# Mutating a minibinder against RecX

A tryptophan in a loop of the regulatory protein RecX, from Methylococcales, was the landmark of this binding site. Beside it ran a helix presenting leucine and alanine side chains, with charged residues around the edges.

Target sequence: MDPTDDKIRAECLRLLAGREHSRKELTQKLATHGFAKESIEAVLDQLAEENWQSDARYAESYARSRILKGYGPVFITYELRQNGIDPAHLPSFDLEALAKSVAGGWLALLRQVYRKKYSDSLIPNRNEWAKRNRFLQQRGFTNAMITDLFAFVRHAETGSGSFPGE

Starting minibinder, 87 residues: MRLSDMSSKKAKELRKLALEGVKELKKIVKYQKNPERALRILNYYERKIRTTNYLESLINAFLDAGEVITIGSKEFEKIAKKIKKIL

A model of the two together, with the target as the first chain:
Amino acid sequence: MDPTDDKIRAECLRLLAGREHSRKELTQKLATHGFAKESIEAVLDQLAEENWQSDARYAESYARSRILKGYGPVFITYELRQNGIDPAHLPSFDLEALAKSVAGGWLALLRQVYRKKYSDSLIPNRNEWAKRNRFLQQRGFTNAMITDLFAFVRHAETGSGSFPGE
Amino acid sequence: MRLSDMSSKKAKELRKLALEGVKELKKIVKYQKNPERALRILNYYERKIRTTNYLESLINAFLDAGEVITIGSKEFEKIAKKIKKIL
């Protein structure tokens, strides 16, 4: 048994004890310790085979945490891809089902995020509308979702409001 | 160093103490953020301690098991001191 491989494995298990980690995240952390790339990859292959590490479990854990913090699907998908995880290649990963389970769906989450940030305050002009739109986009909601939200907000505020012409 | 290179009594005592250390860690695993995951890792180190023929592997598995548990254990530290005196 290679002593270097034992050190890499021990460090990975210590990190995994705290939370799920992606393969990319572990690779980057181990590289800062000066371990050879080949040894890192060999140990990570073993950990994945033994089901210690799973990109699928990382993706689910990460997405659940982000949904609870008020982030939408565009943000979550982007961050997963930055971690080397294409959600389309995870057959058991279902972001829509997670959003439904955790928050009652994307629209319900979006309404919660909007109400938390803005309460019932009216949108007096186009500049405020644009500011709120940018905030929701930065949280990772789609333009279609935001449009649906604002249709409800405008209808509730004025019944027939036409604030985009202001 | 192989464990067979030391006295049989000394090797058996080191392995016994290392296993007792992991047992003490298992008593407090419930205080971890994810106790099931921590327990699975402690079981891995326990098996490594039971099966290794090398002193360094035994000691490293014992120490690595201690790193899994974020809460300190006075009983684990007492066992670590006993192991150090034997070495």

All structures here were modeled, so every effect on binding is a prediction rather than a measurement.

The starting binder met the target mainly through its second helix, using Arg37, Arg40, Ile41, Tyr44 and Lys48. Each mutant was made from, and compared with, the best design so far, called the baseline.

## Tryptophan in place of Tyr45

Tyr45, on the binder's second helix, only grazed target Ala10 and Leu13. Tryptophan in its place was predicted to diminish binding greatly. The mutant could not be placed reliably on the target. The larger ring may not have fitted, though such faint original contacts explained little.

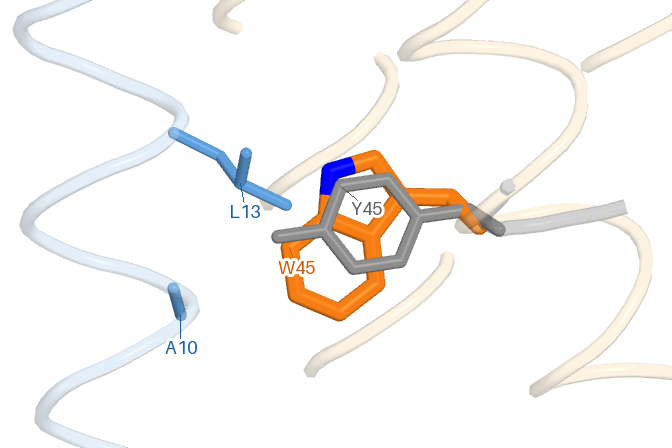
Tryptophan (orange) in place of binder Tyr45 (gray), with target Ala10 and Leu13 (blue). Each close-up shows one of several predicted models, with close polar atoms joined by dashes; the text follows the consensus of the predictions, so the two can differ.

## Arginine in place of Lys48

Lys48, farther along that helix, formed a salt bridge with target Asp6. With arginine there, predicted binding was essentially unchanged, and the baseline stayed. Arginine made the same bridge, suggesting that either positive side chain could serve.

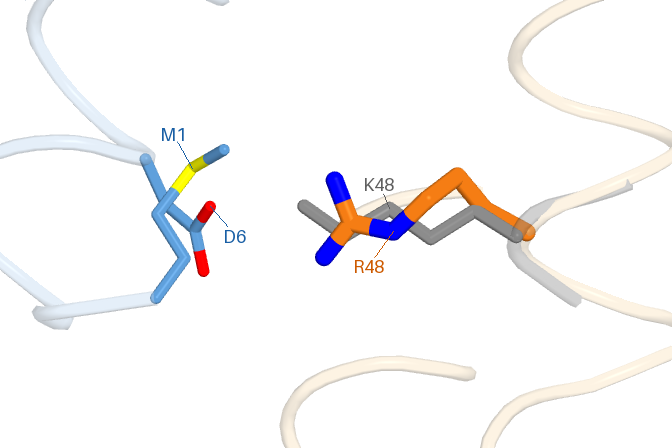
Arginine in place of binder Lys48, with target Met1 and Asp6.

## Arginine in place of Tyr44 and Lys48, glutamate in place of Asp64

Binder Tyr44 lay against target Arg9, Leu13 and Trp52, while Lys48 paired with target Asp6 and Asp64, on the third helix, brushed target Ala10. The triple mutant was expected to be a far weaker binder, and it had no dependable bound arrangement. Since arginine at 48 had been tolerated alone, suspicion fell on the other mutations, particularly the exchange of an aromatic ring for a positive charge near target Arg9.

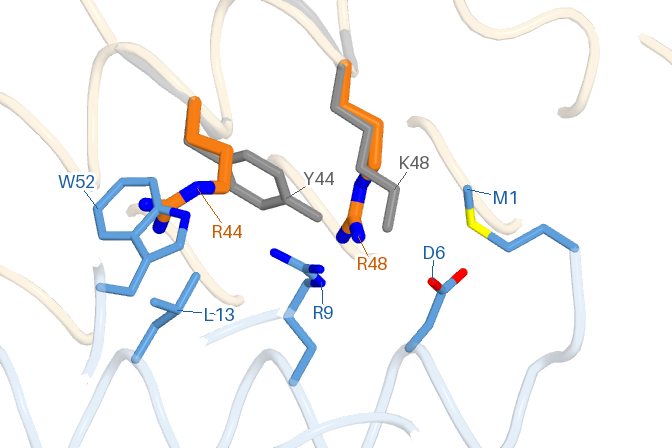
Arginine in place of binder Tyr44 and Lys48, overlaid on the earlier pose, with target Met1, Asp6, Arg9, Leu13 and Trp52.

## Isoleucine in place of Val68

Val68, on the binder's third helix, scarcely reached target Ala17. Isoleucine there was predicted to boost binding, and this mutant became the baseline. Ile68 rested against target Arg14 and Ala17, so its extra carbon probably helped close a small gap.

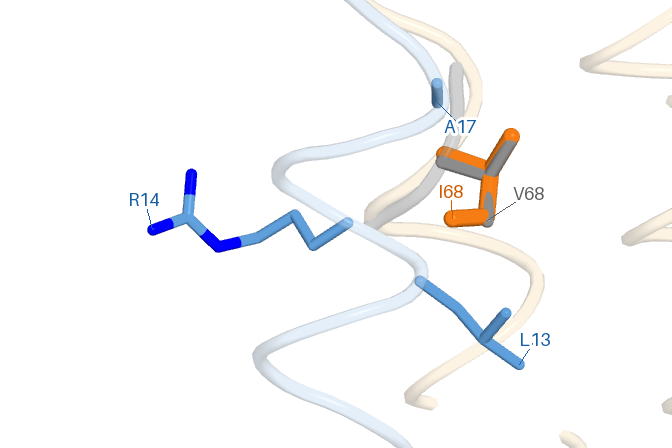
Isoleucine in place of binder Val68, with target Leu13, Arg14 and Ala17.

## Glutamate in place of Arg40, glycine in place of Asp64, arginine in place of Glu67

Binder Arg40 hydrogen-bonded to the backbone of target Glu50 and Asn51 and leaned on Trp52. On the third helix, Asp64 and Glu67 lightly touched target Ala10 and Arg14, respectively. With all three replaced, predicted binding was sharply reduced.

The binder shifted, and Glu40 held no lasting contact. Gly64 made a backbone hydrogen bond to target Asn51, Arg67 skimmed target residues 49 to 51, Arg37 met target Trp52, and Ile68 left target Arg14. Glutamate cannot donate arginine's hydrogen bonds, a plausible cause, although glycine may also have loosened the third helix.

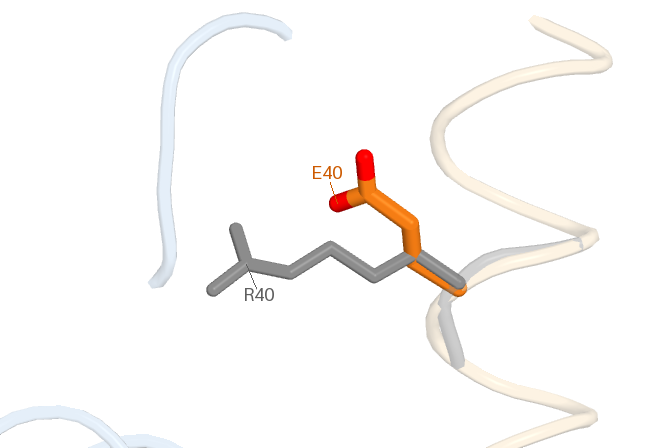
Glutamate in place of binder Arg40, with the old binder overlaid on the new pose and no target residue near enough to draw.

## Methionine in place of Arg37

Arg37, on the binder's second helix, hydrogen-bonded to the backbone of target Leu16, lay against target Arg19 and formed a salt bridge with target Glu20. The methionine mutant was expected to be a stronger binder and was carried forward.

Met37 traded those contacts for packing against target Trp52. Exposed polar interactions compete with water, so a flexible, nonpolar side chain on the indole ring may have been worth more than all of them.

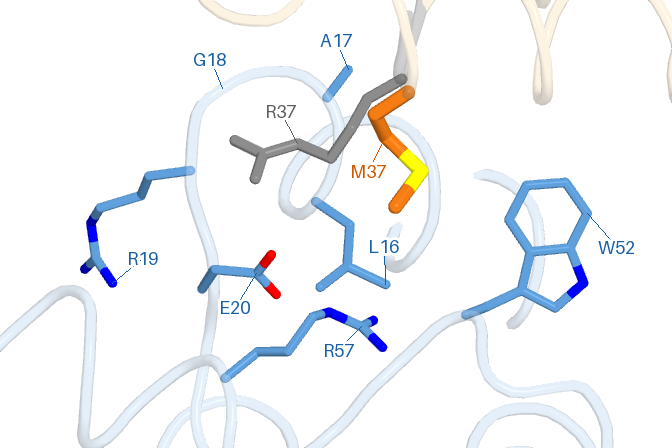
Methionine in place of binder Arg37, with target residues including Leu16, Arg19, Glu20 and Trp52.

## Lysine in place of Ala38, tryptophan in place of Asp64, glutamate in place of Lys78

Ala38 and Lys78, on the binder's second and fourth helices, had no persistent target contact, and Asp64 just reached target Ala10. Predicted binding was improved by the three mutations together, and all entered the baseline.

Trp64 spread across target Asp6, Lys7 and Ala10, Lys38 met target Ala17, and Glu78 stayed out of the interface. Binder Asn34 also gained hydrogen bonds to the backbone of target Ala17 and Gly18. Broader coverage of the target helix probably helped, but no single mutation could be credited.

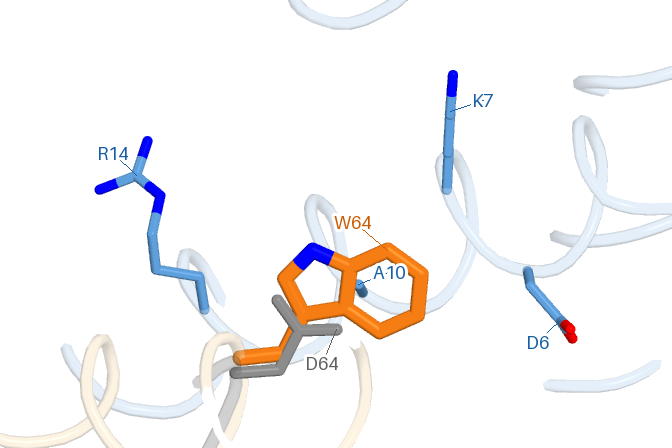
Tryptophan in place of binder Asp64, with target Asp6, Lys7, Ala10 and Arg14.

## Arginine in place of Lys33, proline in place of Arg40, valine in place of Ile41

Lys33, in a binder loop, grazed target Gly18. Arg40 held target Glu50, Asn51 and Trp52, and Ile41 nestled among target Leu13, Ala17 and Trp52. Replacing all three was predicted to diminish binding.

Arg33 made no stable contact, and Pro40 and Val41 kept only target Trp52. Binder Met37 moved from that ring to target Ala17, Arg19 and Glu20, while Asn34 lost its bond to target Ala17. Lost hydrogen bonds, valine's shorter reach and proline's strain on a helix could each have contributed.

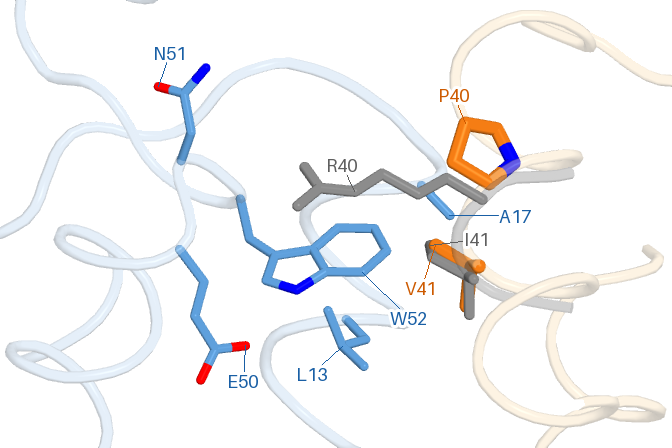
Valine in place of binder Ile41 and proline in place of Arg40, with target Leu13, Ala17, Glu50, Asn51 and Trp52.

## Lysine in place of Ile41

Binder Ile41 covered the nonpolar patch formed by target Leu13, Ala17 and Trp52. With lysine there, the design was expected to be a much weaker binder. No trustworthy complex emerged, probably because burying a charge on that patch would cost it its surrounding water.

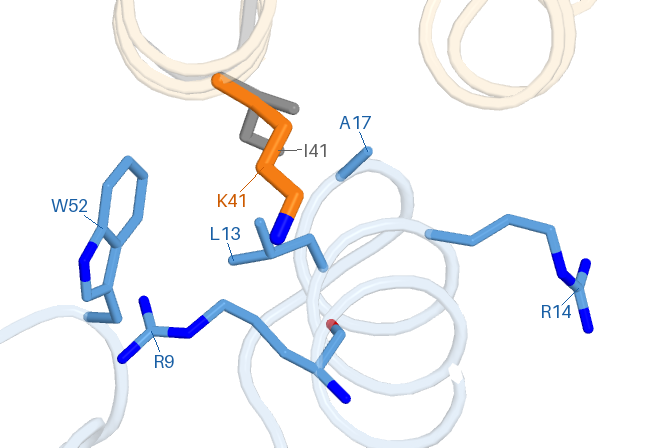
Lysine in place of binder Ile41, overlaid on the earlier pose, with target Arg9, Leu13, Arg14, Ala17 and Trp52.

## Arginine in place of Lys33

Binder Lys33, in glancing contact with target Gly18, was now mutated alone. Predicted binding was about the same, and the baseline was kept. Arg33 touched that glycine just as lightly, suggesting that the earlier loss involving this mutation came from positions 40 and 41.

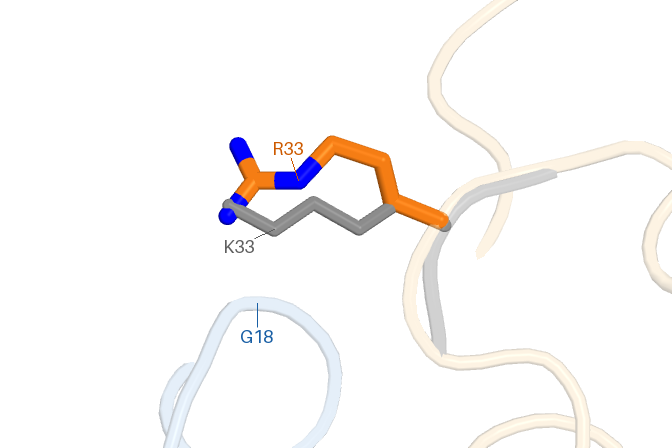
Arginine in place of binder Lys33, with target Gly18.

## Glutamate in place of Ile41

This mutation put a negative charge where binder Ile41 met target Leu13, Ala17 and Trp52. It was predicted to diminish binding severely, and the binder's placement became uncertain. With both charges faring badly, the patch appeared to need a nonpolar partner.

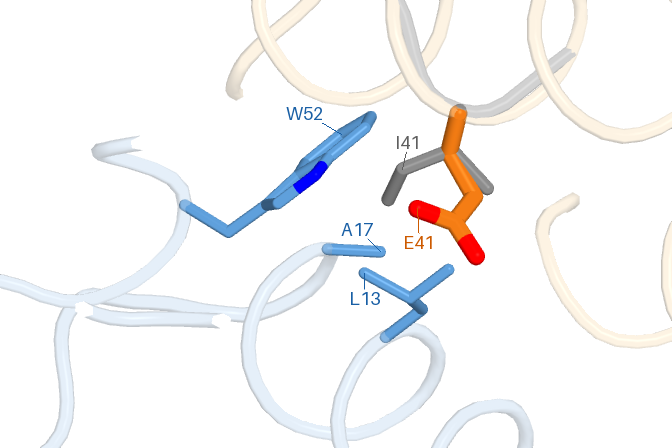
Glutamate in place of binder Ile41, overlaid on the earlier pose, with target Leu13, Ala17 and Trp52.

## Leucine in place of Arg40 and Tyr45, arginine in place of Tyr44

Binder Arg40 engaged target residues 50 to 52, Tyr44 covered target Arg9, Leu13 and Trp52, and Tyr45 brushed target Ala10 and Leu13. For this mutant, predicted binding was greatly reduced, with no reliable complex to inspect. Both mutants carrying Arg44 thus fared poorly, hinting that the tyrosine mattered, though neither isolated it.

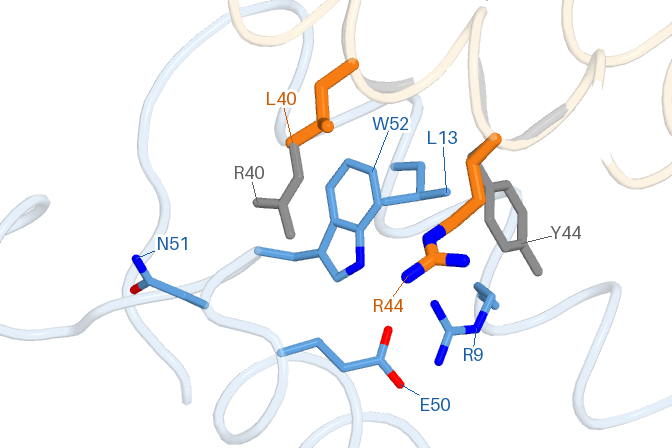
Arginine in place of binder Tyr44 and leucine in place of Arg40, overlaid on the earlier pose, with target Arg9, Leu13, Glu50, Asn51 and Trp52.

## Aspartate in place of Asn34, leucine in place of Arg40, tyrosine in place of Trp64

The binder's loop residue Asn34 bonded to the target backbone at Ala17 and Gly18, as Arg40 did at Glu50 and Asn51. Trp64 covered target Asp6, Lys7 and Ala10. The mutant was expected to be a weaker binder.

Asp34 lost its hold, Leu40 retained only target Trp52, and Tyr64 reached only target Ala10. Every position gave something up, so the blame could not be assigned.

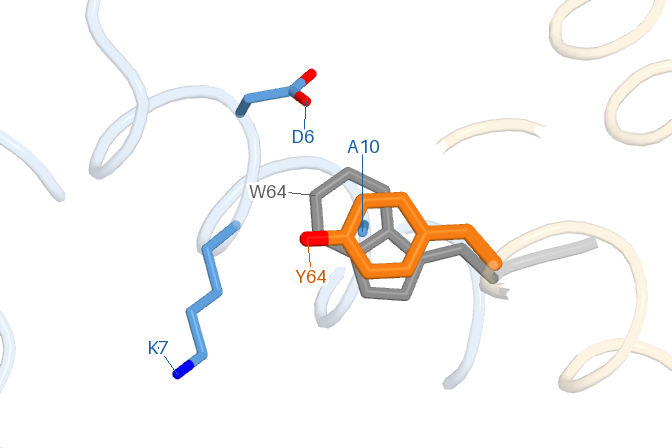
Tyrosine in place of binder Trp64, with target Asp6, Lys7 and Ala10.

## Isoleucine in place of Arg40

Here the only residue replaced was binder Arg40, partner to target Glu50, Asn51 and Trp52. Predicted binding was reduced. Ile40 still touched target Trp52 but could not hydrogen-bond to the neighboring backbone, the likeliest cost. Elsewhere, Ile68 regained contact with target Arg14, while Asn34 lost its bond to target Gly18 and Ile41 slipped off target Trp52.

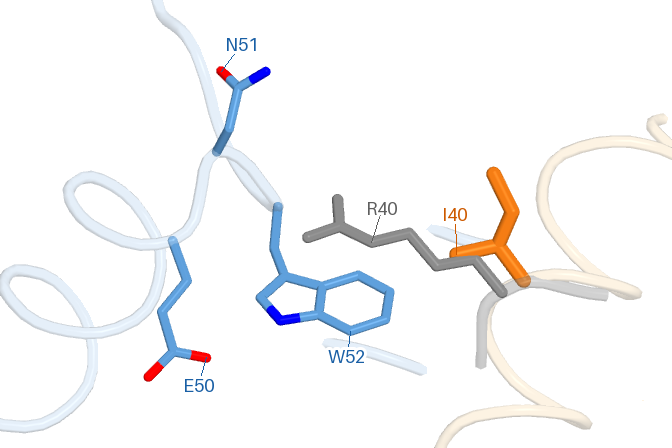
Isoleucine in place of binder Arg40, with target Glu50, Asn51 and Trp52.

## Valine in place of Arg40

Valine put a smaller branched side chain where binder Arg40 met those same three target residues. The mutation was predicted to diminish binding. Val40 kept only the contact with target Trp52, supporting the inference that packing could not replace arginine's hydrogen bonds.

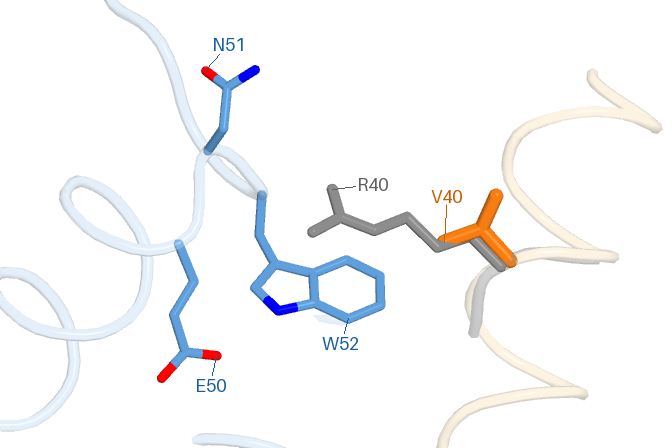
Valine in place of binder Arg40, with target Glu50, Asn51 and Trp52.

## The resulting design

The best design carried methionine in place of Arg37, lysine in place of Ala38, tryptophan in place of Asp64, isoleucine in place of Val68 and glutamate in place of Lys78. It was expected to be a far stronger binder than the starting design, and its interface was modeled with confidence.

Final sequence: MRLSDMSSKKAKELRKLALEGVKELKKIVKYQKNPEMKLRILNYYERKIRTTNYLESLINAFLWAGEIITIGSKEFEEIAKKIKKIL

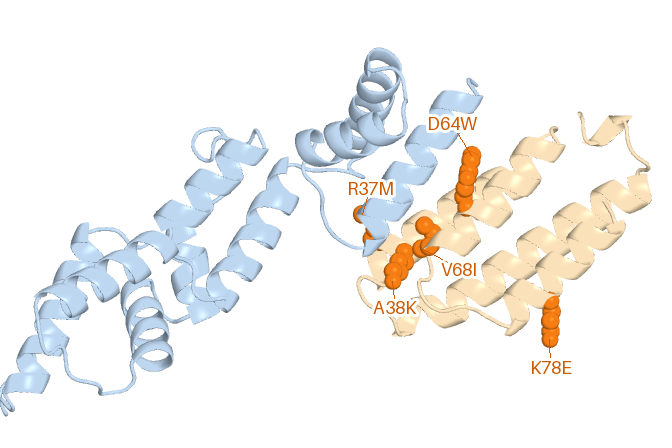
The whole final complex, with the target pale blue, the binder pale orange and side chains differing from the start as orange spheres.

## What this target wanted from a binder

The predictions favored a nonpolar center around target Leu13, Ala17 and Trp52, supplied by binder Met37, Ile41 and probably the ring of Tyr44. Binder Ile68 extended that packing at target Ala17. Binder Trp64 and Lys38 added coverage, though their benefit was seen only within a group of mutations.

Around that center, the predictions favored hydrogen-bond donors facing the target backbone: Arg40 most clearly, and possibly Asn34. Either lysine or arginine at binder position 48 suited target Asp6. They argued against a charge at binder position 41, tryptophan at 45, nonpolar replacements at 40 and, less certainly, arginine at 44.